Student: Which surface does the binder cover? The target is an SMI1/KNR4 family protein from Bacillus, with the sequence MLVEDMILNYFRKYQDEDSVIYGTLTDEEVSYIERELNVKLPDSYKWYIKQFGTGGILGIWIEGGSPGEIEESTVIETTRTFQEQGLPDGYVVIVNHGPYLMVLDTNQMKDGECPVLNWSPYEDNTIYAKDHFFEYLLCEIIEGIDSFAE

The starting design is an 85-residue minibinder: PKKSEVVKYKIKRNVMYYMRSFPGVSARAVWKDVKDLLENKTLEETFEGLRKVAEKYGLPYEEVLAYLGNFVITYFKEKEEEAAQ

Tutor: Its first helix lies across the target's loops around D18, G59, W61 and H97 and reaches the acidic helix bearing E140 and E143. Its fourth helix meets the target's N96 and P99. Every structure and outcome here is computed, not measured. Each trial mutates the binder and is compared with the working design, the best so far.

Student: What does K10->Y do? This first-helix lysine rests on the target's W61 and forms a salt bridge with E63.

Tutor: Predicted affinity decreases, and no reliable pose emerges. Tyrosine lacks the positive charge that probably anchors lysine to E63.

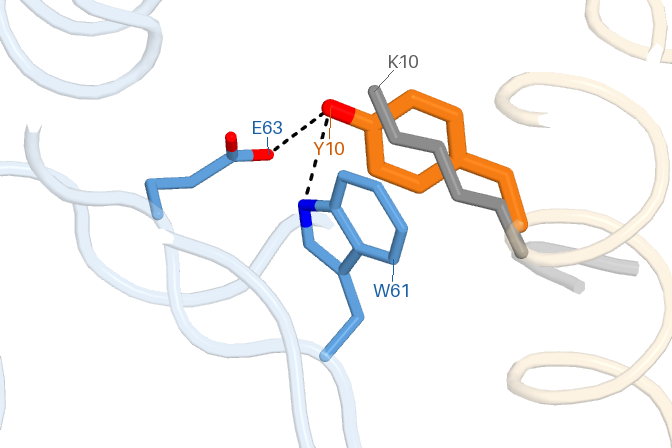
K10->Y near the target's W61 and E63, with the old side chain gray, the new one orange and target residues blue. Here and below, any dashes link polar atoms that lie close in one sampled model; the text counts only contacts that most of the models share.

Student: And K10->Y + A66->Q? A66, in the fourth helix, only grazes the target's G98 and P99.

Tutor: The pair is expected to hurt, and the pose is again uncertain. Losing the lysine may be explanation enough, so glutamine's own effect is unclear.

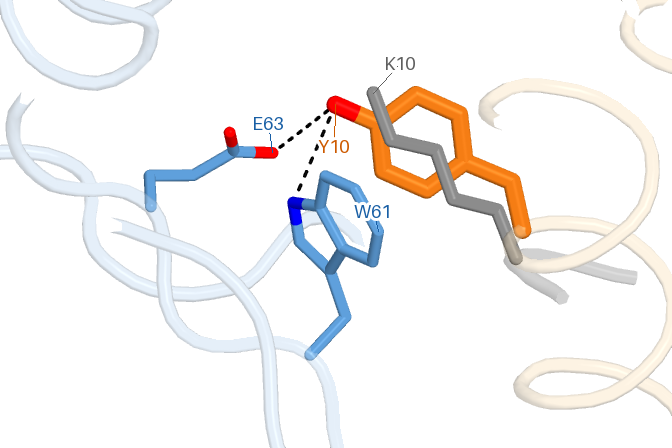
K10->Y beside the target's W61 and E63.

Student: What about Y17->L? This first-helix tyrosine packs against the target's H97 and Y100 and hydrogen-bonds to Y100.

Tutor: Predicted affinity decreases, with no dependable pose to inspect. Leucine has neither the ring nor the hydroxyl, and either might matter.

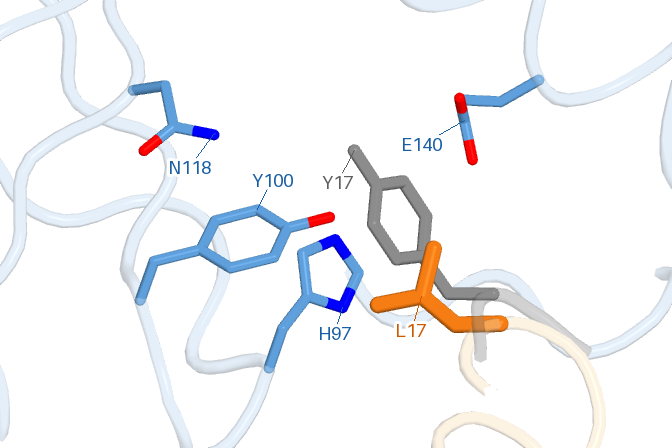
Y17->L with the target's H97, Y100, N118 and E140.

Student: Next door is M16->F. The methionine touches the target's G59 and F148.

Tutor: That is expected to help and enters the working design. Phenylalanine lies against the target's S147. A rigid ring may cover this helix surface better than a flexible chain.

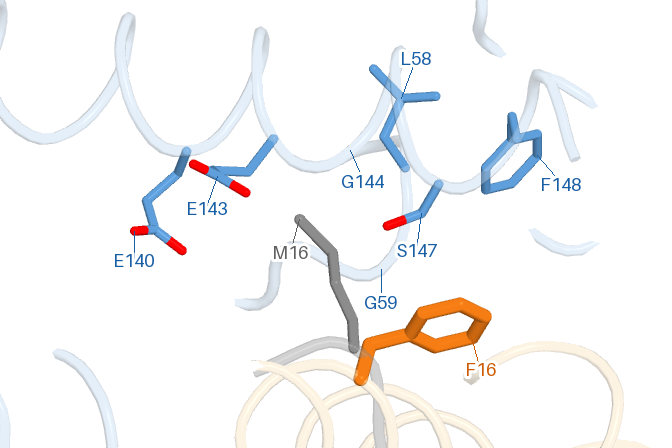
M16->F among the target's G59, S147 and F148.

Student: How about R13->K + K35->A? R13, in the first helix, touches the target's G59, W61, V95 and H97 and hydrogen-bonds to the N96 backbone. K35, in the second, has no lasting contact.

Tutor: Predicted affinity increases, and both are kept. K13 retains the G59, W61 and N96 contacts, while A35 stays clear of the target. Arginine may have been an awkward fit, but neither mutation can be credited alone.

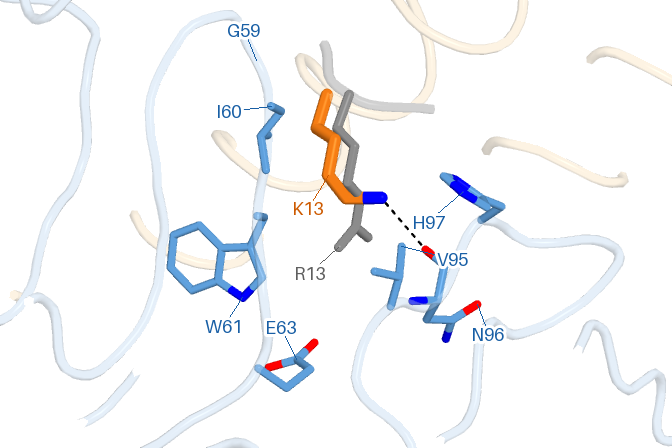
R13->K near the target's G59, W61 and N96.

Student: And K12->L? That first-helix lysine forms a salt bridge with the target's D18.

Tutor: Predicted affinity holds about level, so K12 stays. Leucine makes no stable contact, suggesting that the bridge adds little, as is common when water competes for charges.

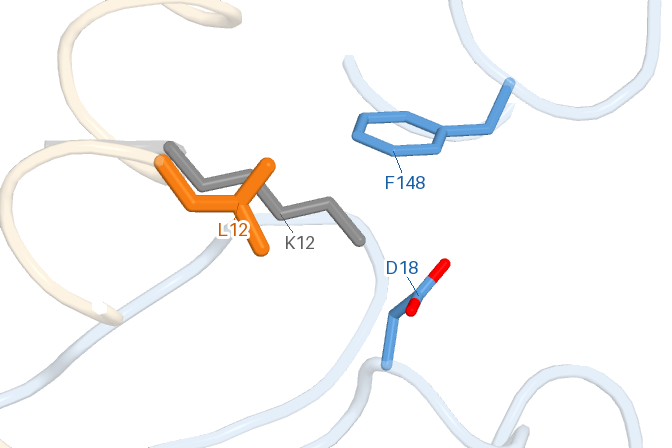
K12->L with the target's D18 and F148.

Student: What of Y67->T + F71->T? These fourth-helix rings sit against the target's P99 and N96, respectively.

Tutor: Predicted affinity decreases sharply, and the binder has no convincing placement. Short threonines probably cannot replace the rings' broad packing surfaces, though their individual shares are unknown.

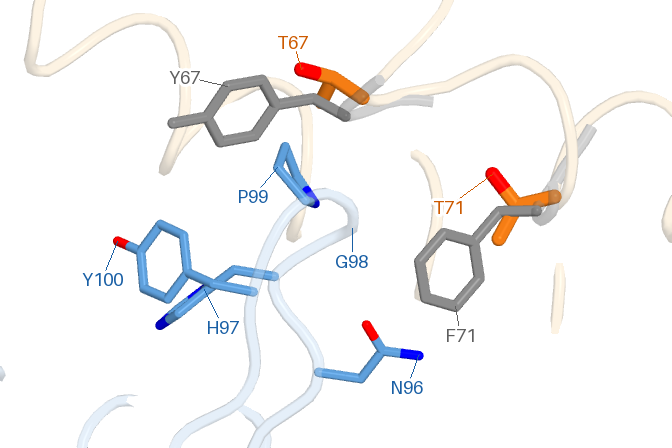
Y67->T + F71->T by the target's loop from N96 to Y100.

Student: What happens with K13->A? The lysine touches the target's G59 and W61 and hydrogen-bonds to the N96 backbone.

Tutor: Predicted affinity increases greatly, and alanine joins the working design. It only brushes G59 and W61, but the binder's Y9 now meets the target's Y22, and its K10 hydrogen-bonds to the target's T78. Burying a charge on this largely nonpolar patch probably cost more than the backbone bond repaid.

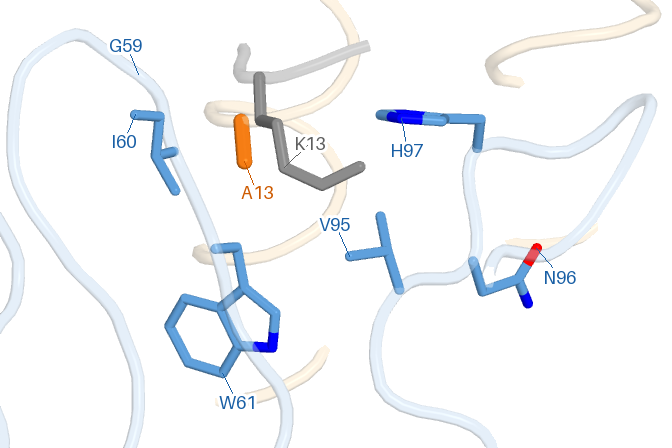
K13->A over the target's G59, W61 and N96.

Student: And R20->N? This first-helix arginine forms a salt bridge with the target's E140 and packs against E143 and F148.

Tutor: It is expected to hurt. Asparagine hydrogen-bonds to the target's S147 instead. In this design, that apparently does not make up for the lost packing and charge pair.

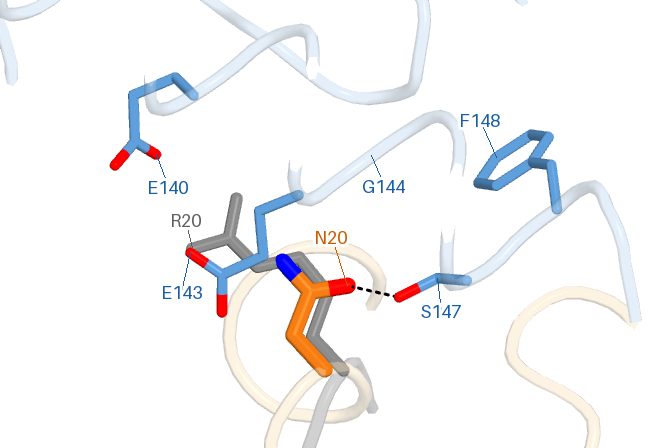
R20->N facing the target's E140, E143, S147 and F148.

Student: What about Y17->V + R20->K? Y17 contacts the target's H97 and Y100, and R20 pairs with E140.

Tutor: Predicted affinity decreases steeply, and the binder shifts. V17 touches H97 but loses the Y100 bond, while K20 pairs with E143 instead. Keeping a positive charge does not rescue this combination, though either mutation could be responsible.

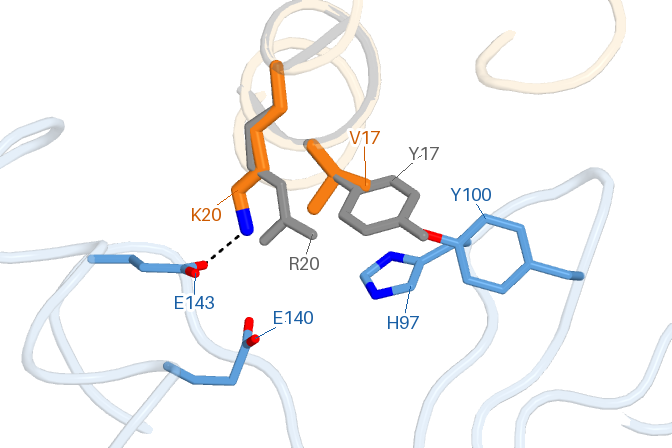
Y17->V + R20->K near the target's H97, Y100, E140 and E143, with the old binder laid onto the new pose.

Student: And E78->Y, in the fourth helix? The glutamate has no persistent target contact.

Tutor: The prediction is essentially unchanged, so the working design stands. Tyrosine hydrogen-bonds to the target's E77, but a bond at the rim may be worth little.

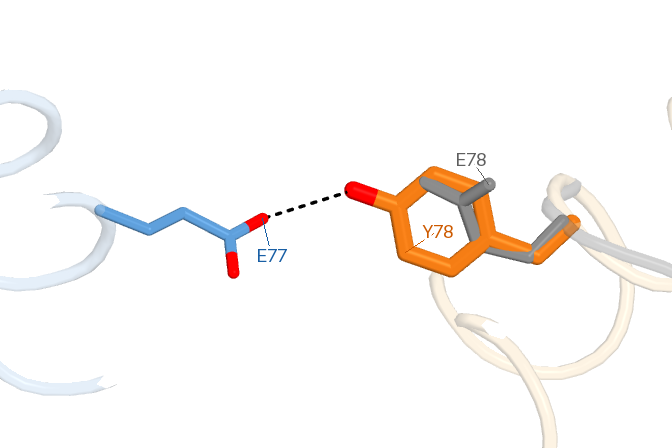
E78->Y beside the target's E77.

Student: How does R20->H + N70->L fare? R20 pairs with the target's E140, and N70, in the fourth helix, hydrogen-bonds to the target's Y122.

Tutor: Together they are expected to hurt badly. H20 hydrogen-bonds to E143 without the E140 bridge, and L70 loses touch with the target. Either lost polar link could contribute.

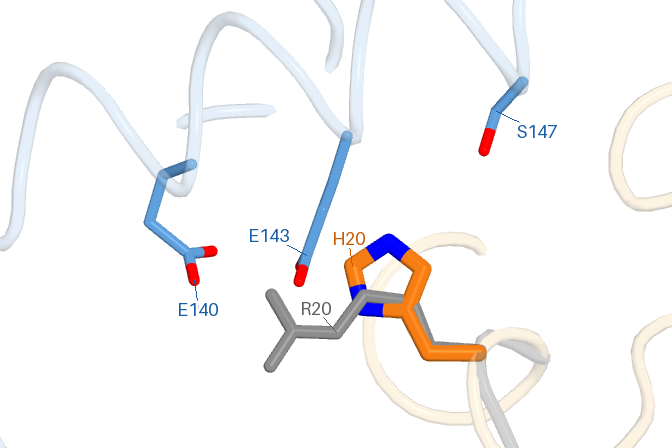
R20->H near the target's E140, E143 and S147, with the old binder laid onto the new pose.

Student: What about R20->I alone, replacing the arginine that contacts the target's E140, E143 and F148?

Tutor: Predicted affinity decreases. Isoleucine still packs against E143 and F148, which suggests that the E140 salt bridge is useful in this working design.

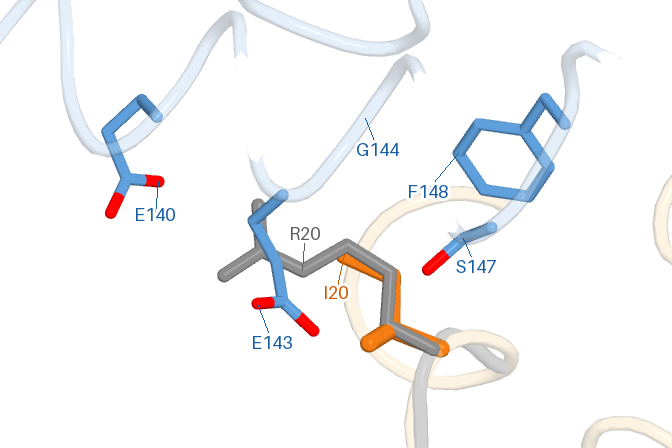
R20->I with the target's E140, E143 and F148.

Student: And Y17->W + R20->Y? The old residues bond to the target's Y100 and E140, respectively.

Tutor: The pair is expected to hurt. W17 packs against the target's H97 and Y100 and hydrogen-bonds to E140. Y20 bonds to the L58 backbone and lies along E143, G144 and S147. These contacts look plausible and do not readily explain the decline.

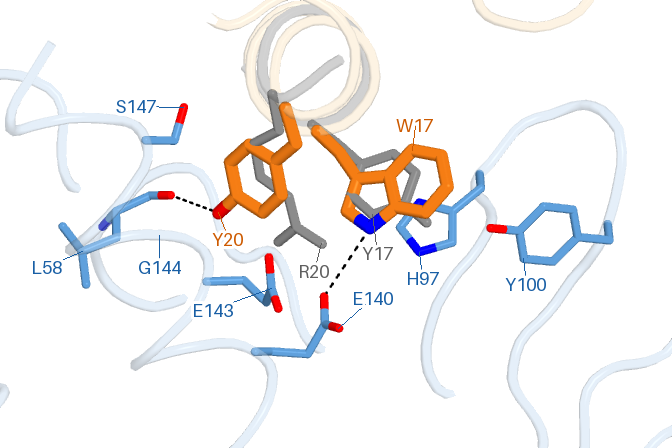
Y17->W + R20->Y among the target's L58, H97, Y100, E140 and E143.

Student: What does A13->F + E78->Y do? A13 just grazes the target's G59 and W61, and E78 has no regular partner.

Tutor: Predicted affinity increases, and both are carried forward. F13 nestles among the target's S19, V20, G56, I57, G59, I60 and W61, while Y78 bonds to E77. Since E78->Y alone was neutral, phenylalanine probably drives the gain. The site seems to welcome bulk when it is nonpolar, with the glycines leaving room for a ring.

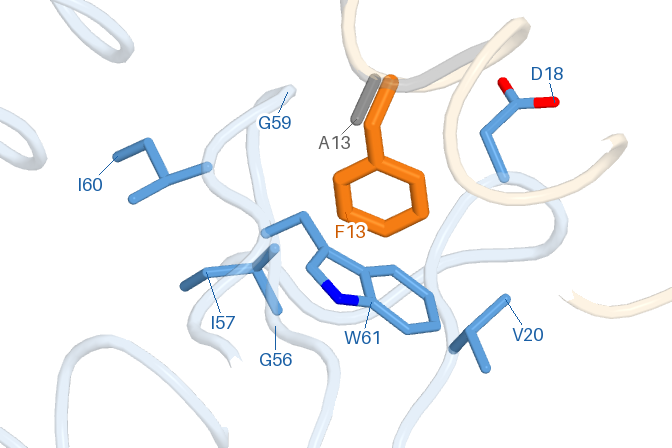
A13->F amid the target's V20, G56, I57, G59, I60 and W61.

Student: And R20->T? The arginine now bridges to the target's E140 and E143 and touches S147.

Tutor: Predicted affinity barely moves, and R20 stays. Threonine packs against the target's S147 and F148 with no salt bridge, so the charge is not always needed. Perhaps F13 now steadies the helix, or threonine simply fits here.

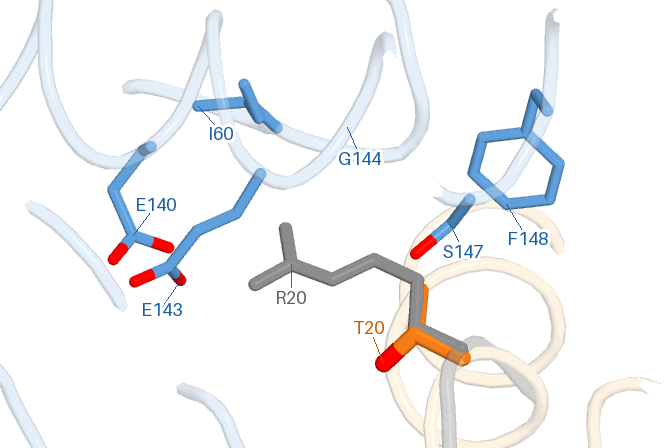
R20->T beside the target's E140, E143, S147 and F148.

Student: What about R28->K, in the second helix? The arginine forms salt bridges with the target's D16, E17 and D18.

Tutor: No real change is predicted, so R28 remains. Lysine still pairs with E17 and D18, suggesting that either positive side chain suits this acidic loop.

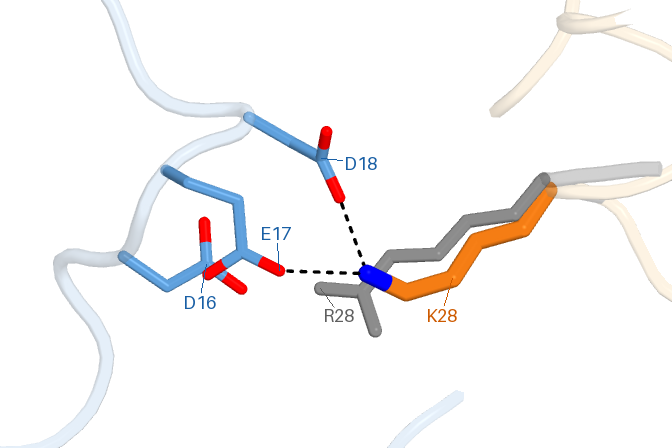
R28->K by the target's D16, E17 and D18.

Student: Which design comes out best overall?

Tutor: The one carrying R13->F + M16->F + K35->A + E78->Y. It has a confidently modelled interface and far higher predicted affinity than the start. Its sequence is PKKSEVVKYKIKFNVFYYMRSFPGVSARAVWKDVADLLENKTLEETFEGLRKVAEKYGLPYEEVLAYLGNFVITYFKYKEEEAAQ

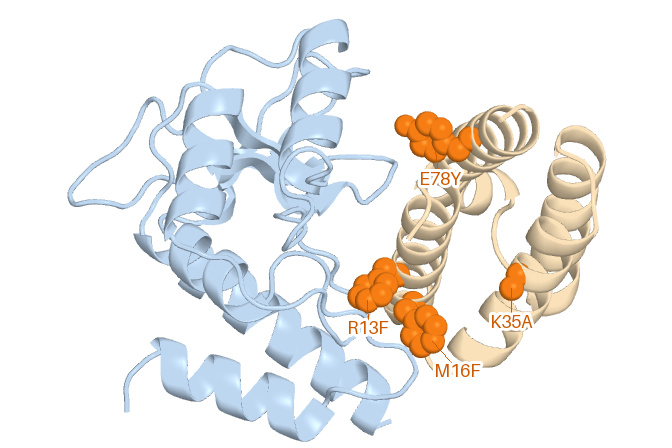
The final complex, with the target pale blue, the binder pale orange and side chains that differ from the start as orange spheres.

Student: So what does this target want from a binder?

Tutor: The predictions favor a nonpolar center on the binder's first helix, with phenylalanine at 13 beside the target's G59 and W61, and another at 16 near F148. Around it, they favor the binder's K10 against the target's W61 and E63, and its Y17 against H97 and Y100. Keep the binder's aromatic pair, Y67 and F71, over the target's P99 and N96.

Arginine is the safest choice at binder position 20, facing the target's E140 and E143, although threonine matches it in the final design. Position 28 takes arginine or lysine, while 12 and 78 appear tolerant. Avoid a long, positively charged residue at 13, tyrosine at 10, leucine at 17, and shrinking both of those fourth-helix rings.